User: The target is a T9SS type A sorting domain-containing protein from the Bacteroidota/Chlorobiota group, and the binder is a nanobody, numbered sequentially along its chain.

Target: MKTAPDITYVKRKSEPIIPQTTILWQNYPNPFNPKTSIRYSIRSNLDVSIKVYDLLGKEIATLVNEKKPAGAYTVEFDASKLSSGIYFYQLQAGDFIETKKMILMR

Starting design: QVQLQESGGGLVQPGGSLRLSCAASGFTISDAIIGWFRQAPGKEREFVAASDQSAGFINYADSVKGRFTISTDNAKNTVYLQMNSLNSGDTAVYYCAARGVDTVPRSGPMRFSYWGQGTQVTVSS

Folding the sequences together gives this model.
């Protein structure tokens, strides 16, 4: 009768993952009620804003407005004061601009 | 070239019904958000309803909810607004508008960028 060998390994320390590009992901969950998470990454130290607009183009929130180092980020949007509908969030990071649609289903 | 053409306006008695049409060309309506707006004389343009087929979502202003219905005919590339139980407060020029047609959203807040010429709806007793 033998027992299995006890295998021990040295866990290699993970390096942080530095984004190679600036990216705005689709919010999750989507549709959402009333909270959602917006992931983004920036590849360099940039002035960053994330703004939320309603269907008519009215700015209704600013979620991020600051200089940020390269990295991956998440910001939460709480729409508990808003009606069900289509909303847009826009990342501006230096010259990078991208807009995505999100759906609030209360 | 993106174009929107409204039709179906006219004179109607209170309690009556009309159906407006918005024929689109230069883009596919199922790829865009189509909205209906209206403007009474001396007043600001106001939102009436919008349709986003890709999201399966329709949004109505509170003042028209239950009385107005958006529908679409993708084969005709046309959006409709069925207006029932009309009253004098519905008298206005009605505009069809589109957004999400352009693929270059680099400047400013997104908004409805393409508009028809409008069709007059008059509700008179």
């Amino acid at each position: 009768m033998k027992t299995a060998p006890d295998i021990t390994y040295v866990k290699r320390k993970s390096e942080p993952i530095i984004p190679q590009t600036t990216i705005l992901w689709q919010n999750y969950p989507n549709p959402f009620n009333p909270k959602t998470s917006i992931r983004y990454s920036i590849r360099s130290n940039l002035d960053v804003s994330i703004k939320v607009y309603d269907l008519l183009g009215k700015e209704i929130a600013t979620l991020v407005n600051e200089k940020k180092p390269a990295g991956a980020y998440t910001v939460e949007f709480d729409a508990s004061k808003l009606s069900s509908g289509i909303y847009f969030y826009q990342l501006q990071a230096g010259d990078f601009i991208e807009t995505k649609k999100m759906i609030l289903m209360r | 070239q993106v174009q929107l053409q409204e039709s179906g306006g006219g004179l109607v008695q209170p309690g009556g019904s009309l159906r407006l049409s918005c024929a689109a060309s230069g883009f596919t309506i199922s790829d865009a958000i189509i909205g209906w707006f209206r403007q009474a004389p001396g007043k600001e343009r106001e939102f009436v309803a919008a349709s986003d087929q890709s999201a399966g979502f329709i949004n109505y202003a509170d003042s028209v909810k239950g009385r107005f219905t958006i529908s679409t005919d993708n084969a005709k590339n046309t959006v409709y607004l069925q207006m029932n139980s009309l009253n004098s407060g519905d008298t206005a020029v009605y505009y069809c508008a589109a957004r999400g047609v352009d693929t270059v959203p680099r400047s400013g807040p997104m908004r409805f960028s393409y508009w028809g010429q409008g069709t007059q709806v008059t509700v008179s007793s």

How does the nanobody sit?

Model: It covers a strand surface and the loop bearing the target's Leu55 and Leu56, which framework residues Phe37 and Phe47 lean against. CDR1 and CDR2 meet the target's Ile86, and the binder's Asp52 forms a salt bridge with Lys101. CDR3 reaches Tyr53, Leu55, Phe88 and Thr99. All structures and outcomes here are computed, with no affinity measured.

User: In CDR3, Arg106 grazes the target's Asp95 and Ile97, and Pro109 rests on Tyr53. What does R106T/P109N do?

Model: It is predicted to diminish binding, and no reliable pose emerges. Losing the arginine or the proline's rigid ring could be responsible.

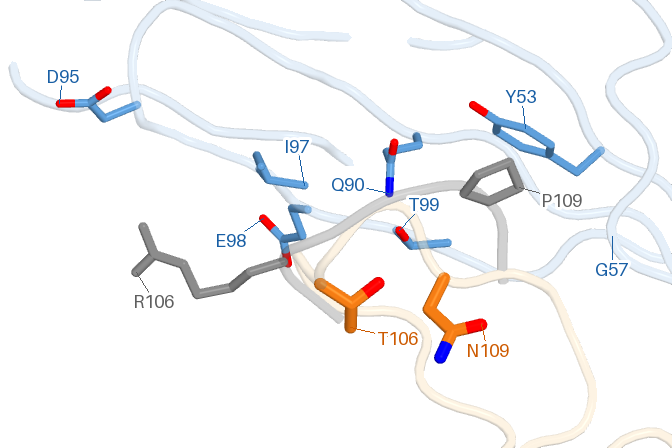
R106T/P109N overlaid on the earlier pose, with old side chains gray, new ones orange, and target residues including Tyr53, Asp95 and Ile97 blue. Only one of the repeated predictions is pictured each time, with dashes for its possible hydrogen bonds; the text goes by what most predictions agree on, which may be fewer bonds.

User: And R106K alone, at that same light contact?

Model: Predicted binding is essentially unchanged, so the start remains the working design. Lysine brushes the target's Ile97 and Thr99, and its similar length and charge probably make it an adequate substitute.

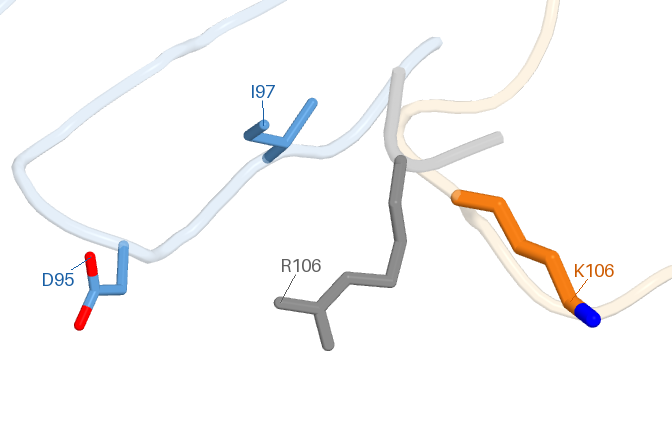
R106K near the target's Asp95 and Ile97.

User: Ser30 in CDR1 has no steady contact, while Arg99 in CDR3 hydrogen-bonds to the target's Leu55 backbone and lies against Phe88. What about S30R/R99D?

Model: That is a large predicted loss, with no dependable pose. Aspartate cannot replace arginine's hydrogen bond, but this mutant cannot show which replacement is at fault.

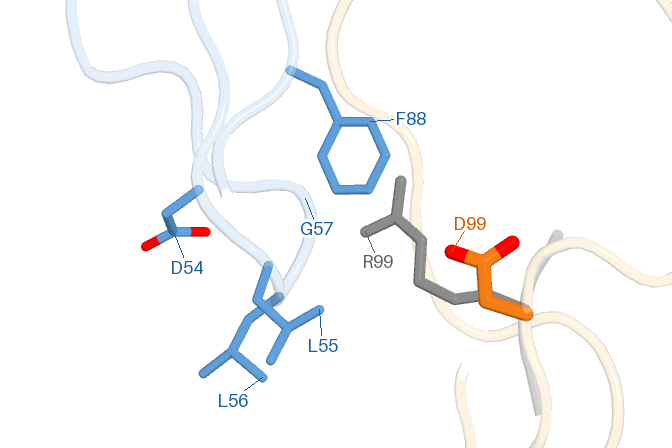
R99D overlaid on the earlier pose, near the target's Leu55 and Phe88.

User: What if R106I replaces the arginine skimming Asp95 and Ile97?

Model: The mutant is predicted to bind worse, and its placement is uncertain. Since lysine is tolerated, a flexible, positive side chain may suit this spot near the target's acidic Asp95.

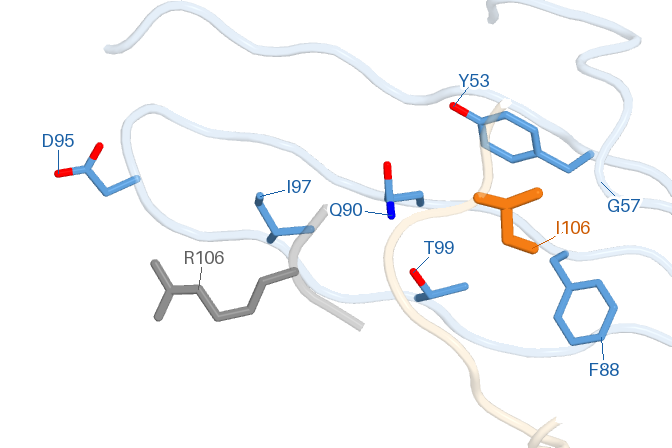
R106I overlaid on the earlier pose, near the target's Asp95 and Ile97.

User: Ile33 in CDR1 nestles against the target's Leu55 and Ile86. How does I33E fare?

Model: It is predicted to weaken binding sharply, leaving no trustworthy pose. Burying a charge between those hydrophobic side chains is probably costly.

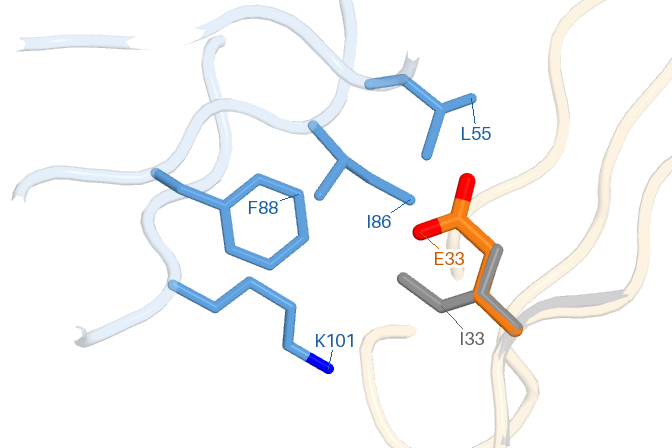
I33E overlaid on the earlier pose, near the target's Leu55 and Ile86.

User: In CDR2, Phe57 covers the target's Gly85 and Ile86, and Asn59 lightly touches Leu55 and Ser84. What about F57Y/N59G?

Model: The mutant is predicted to bind much worse and has no settled pose. The added hydroxyl may fit poorly, or removing the asparagine side chain may cost local support.

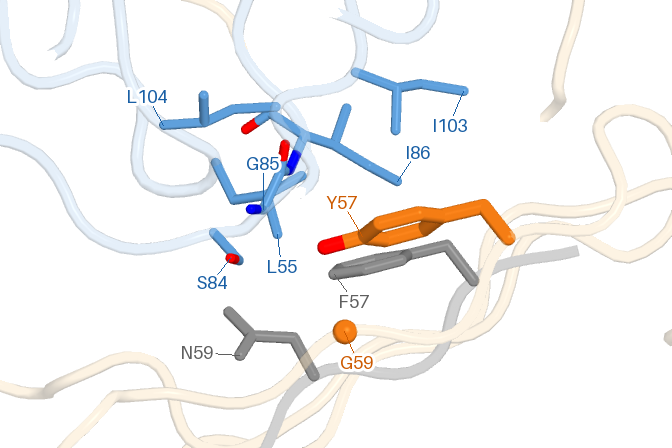
F57Y/N59G near the target's Ser84, Gly85 and Ile86.

User: Phe112 in CDR3 sits against the target's Leu55. What does F112L do?

Model: It is predicted to strengthen binding and becomes the working design. Leu112 keeps that contact and adds a backbone-to-backbone hydrogen bond with Leu55, perhaps because the smaller side chain lets the chains approach.

Elsewhere, the binder's Ile33 gains contact with Lys101, Phe37 with Leu55, and Phe57 with Ile103. Phe47 leaves Leu56, Asp52 leaves Ile86, and Ser54 loses a hydrogen bond to Lys101.

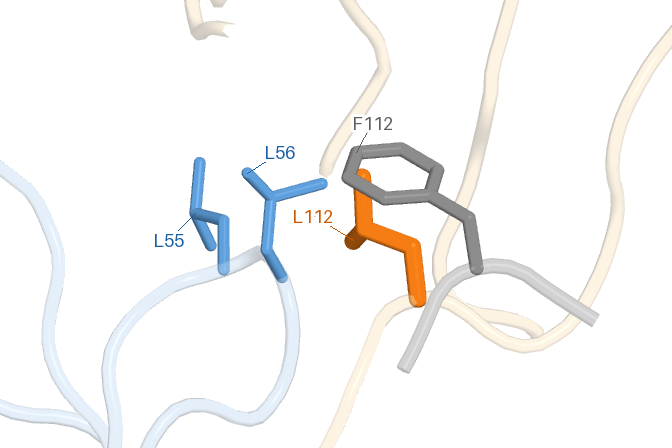
F112L beside the target's Leu55 and Leu56.

User: Asn59 now hydrogen-bonds to the target's Ser84 backbone, and Arg106 just reaches Ile97. What about N59Y/R106Y?

Model: A steep loss is predicted, without a reliable pose. Tyrosine may be too bulky to preserve the Ser84 bond, though the charge at 106 disappears too.

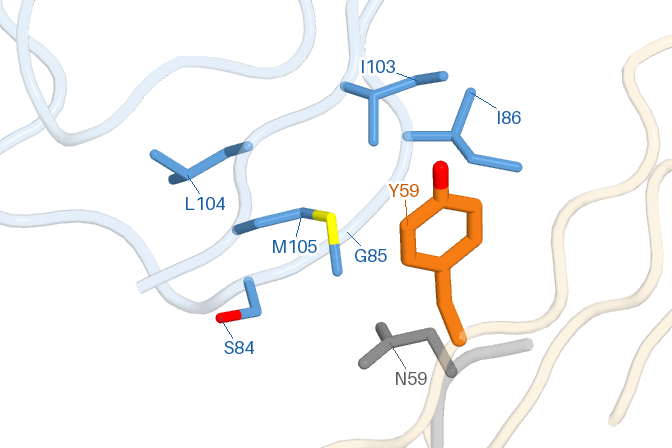
N59Y near the target's Ser84, Gly85 and Ile86.

User: Gly108 in CDR3 grazes the target's Tyr53 and Gln90, and Leu112 holds Leu55. How does G108S/L112Y do?

Model: It is predicted to diminish binding greatly, and the pose is unresolved. An aromatic ring could crowd Leu55, or serine could restrict a turn that needs glycine.

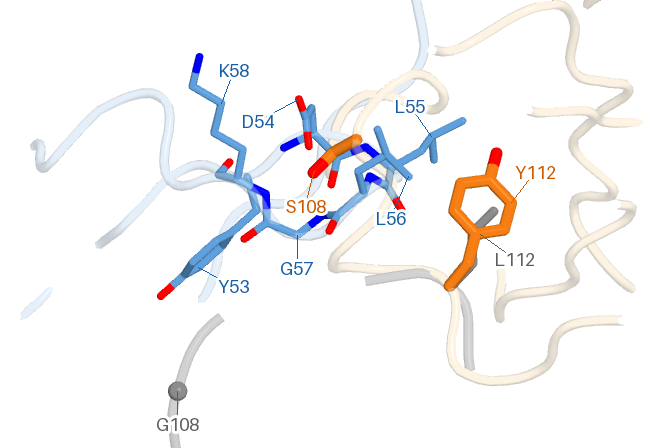
G108S/L112Y overlaid on the earlier pose, near the target's Tyr53 and Leu55.

User: Arg99 now just leans on the target's Phe88, and Val104 in CDR3 brushes Thr99. What about R99D/V104S?

Model: This is a predicted gain, and both replacements enter the working design. Neither new residue touches the target steadily, and the binder's Phe47 loses Leu55, so the contacts do not explain it. R99D also appears in the earlier loss with S30R, suggesting that its partner replacement or the surrounding sequence matters.

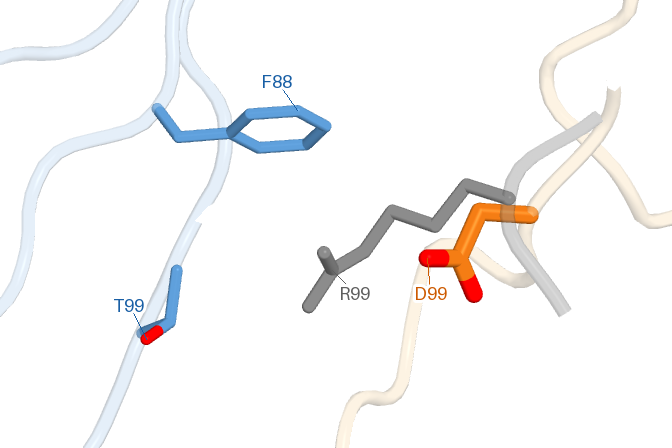
R99D near the target's Phe88 and Thr99.

User: Arg111 in CDR3 lies along the target's Leu56 and Gly57. What happens with R111G?

Model: Predicted binding drops heavily, with no convincing pose. Glycine removes the long side chain covering that loop and may also loosen CDR3.

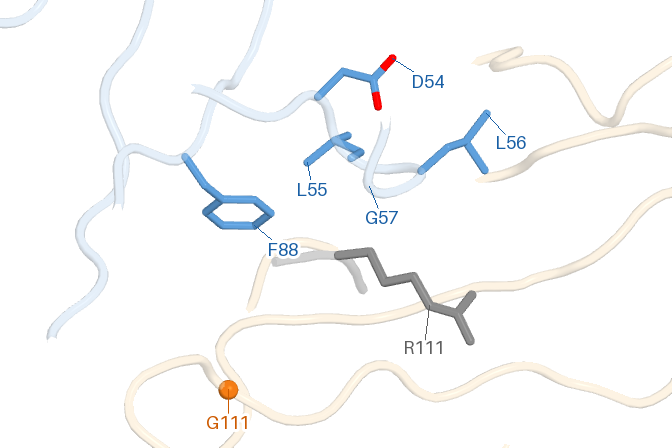
R111G overlaid on the earlier pose, near the target's Leu56 and Gly57.

User: And N59D, where asparagine bonds to the Ser84 backbone?

Model: It is predicted to weaken binding severely. Asp59 still touches Ser84 but loses the hydrogen bond, although the binder's Phe47 regains Leu55. The likely reason is that asparagine's amide can donate a hydrogen bond to a backbone carbonyl, which charged aspartate cannot.

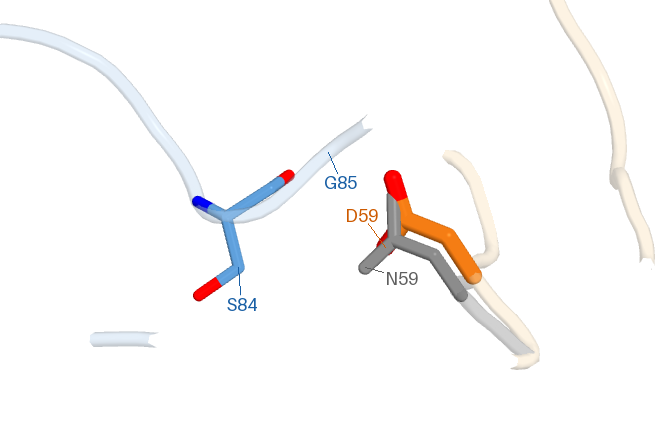
N59D beside the target's Ser84 and Gly85.

User: In CDR3, Thr103 has no steady contact, while Met110 spans the target's Tyr53, Phe88 and Thr99. What about T103G/M110V?

Model: The prediction is about level, so the working design stays. Gly103 makes no steady contact either. Val110 keeps Tyr53 and trades the other two for Gln90, while the binder's Leu112 picks up Phe88, which may compensate.

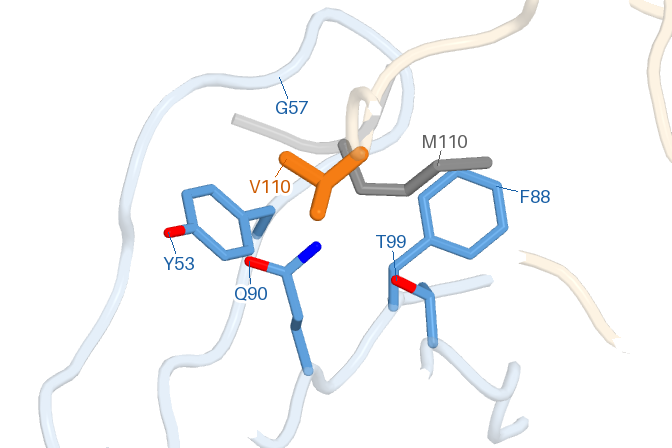
M110V among the target's Tyr53, Phe88, Gln90 and Thr99.

User: What does N59L/R111V do, given Asn59's bond to Ser84 and Arg111's contact with Leu56 and Gly57?

Model: The mutant is predicted to bind far worse and cannot be placed with confidence. Leucine's side chain cannot hydrogen-bond and valine has little reach, so either could contribute.

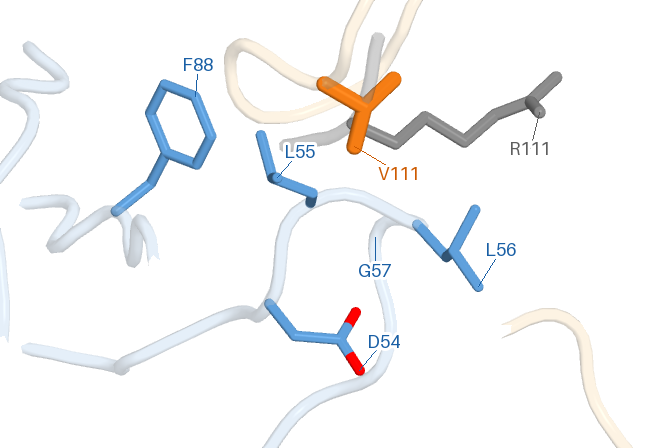
R111V near the target's Leu56 and Gly57.

User: Leu112 meets the target's Leu55 through both side chain and backbone. How about L112W?

Model: That brings a large predicted loss and no clear pose. Tryptophan is probably too big for the close backbone approach.

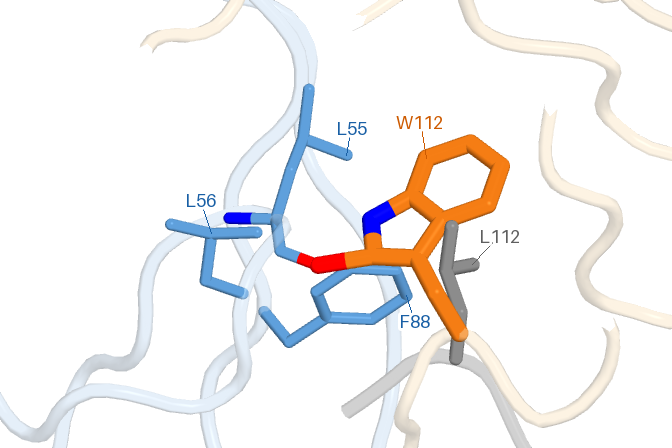
L112W near the target's Leu55, Leu56 and Phe88.

User: Ile33 now touches the target's Ile86, Phe88 and Lys101, and Arg111 still lines Leu56 and Gly57. What about I33V/R111W?

Model: It is predicted to diminish binding substantially. Val33 loses Phe88, and Trp111 keeps only Gly57. The binder's Phe47 regains Leu55, but Leu112 loses its backbone bond. Either replacement might disturb the fit around that loop.

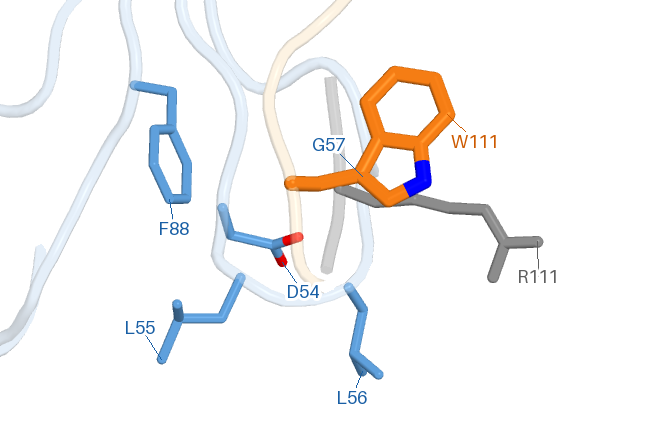
R111W near the target's Leu55, Leu56 and Gly57.

User: And L112F, putting the original residue back where leucine holds Leu55?

Model: It is predicted to bind much worse, with no secure pose. Phenylalanine does support a pose in the starting design, so context matters, but both direct comparisons favor leucine, plausibly for its smaller size.

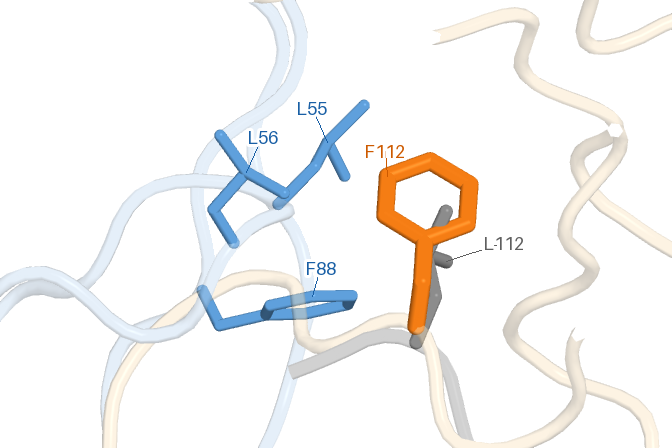
L112F overlaid on the earlier pose, near the target's Leu55, Leu56 and Phe88.

User: Ser104 has no steady contact, and Pro105 in CDR3 just grazes the target's Ile97. What does S104H/P105F do?

Model: It is predicted to boost binding and becomes the working design. His104 forms a backbone-to-backbone hydrogen bond with the target's Thr99, and Phe105 lies against Glu98. The binder's Asp102 gains a salt bridge to Lys101, while Thr103 touches Glu98 and hydrogen-bonds to Lys100. Removing proline may let CDR3 align with this strand, though neither replacement is isolated.

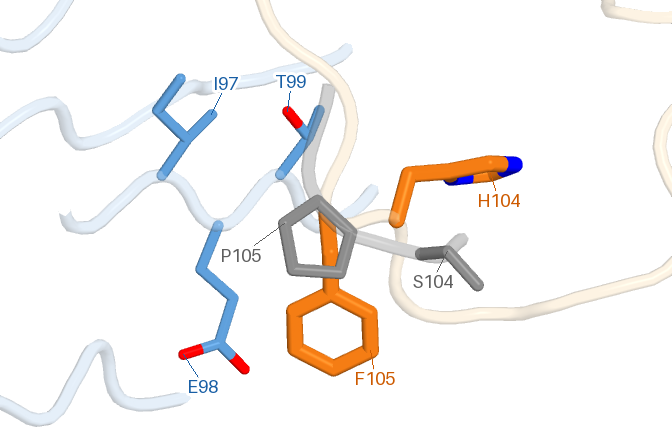
S104H/P105F beside the target's Ile97, Glu98 and Thr99.

User: Which design is best overall?

Model: That one, carrying R99D/V104H/P105F/F112L relative to the start. It is predicted to bind far better than the starting design, with a confidently modelled interface.

Final design: QVQLQESGGGLVQPGGSLRLSCAASGFTISDAIIGWFRQAPGKEREFVAASDQSAGFINYADSVKGRFTISTDNAKNTVYLQMNSLNSGDTAVYYCAADGVDTHFRSGPMRLSYWGQGTQVTVSS

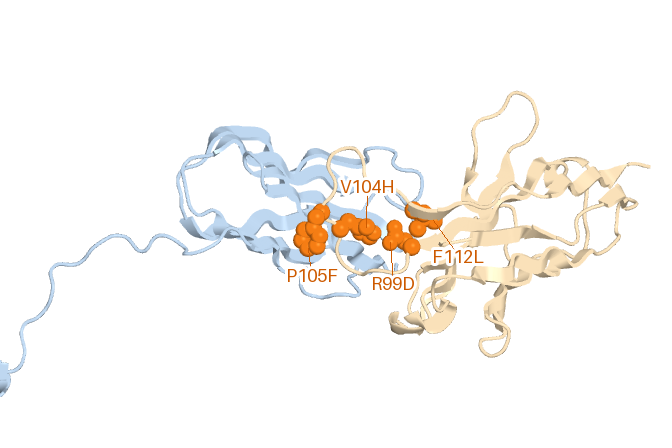
The final complex, with the target pale blue, the binder pale orange, and side chains that differ from the start as orange spheres.

User: What does this target want from a binder?

Model: The predictions favor close cover of the target's Leu55 and Leu56, supplied by the binder's Leu112 and Arg111, with framework residues Phe37, Arg45 and Trp115 alongside. The target's Ile86 and Phe88 suit hydrophobic partners, with Ile33 touching both and Phe57 covering Ile86. Binder position 110 rests on Tyr53 and appears to tolerate methionine or valine.

Around this core, they favor an amide at binder position 59 for the Ser84 backbone, acidic residues at 52 and 102 for Lys101, and CDR3 running along the target's Glu98 to Lys101, as it does with His104 and Phe105. Arginine or lysine suits position 106.

They disfavor a negative charge at binder position 33 or 59, aromatic rings at 112, isoleucine at 106, and giving up Arg111.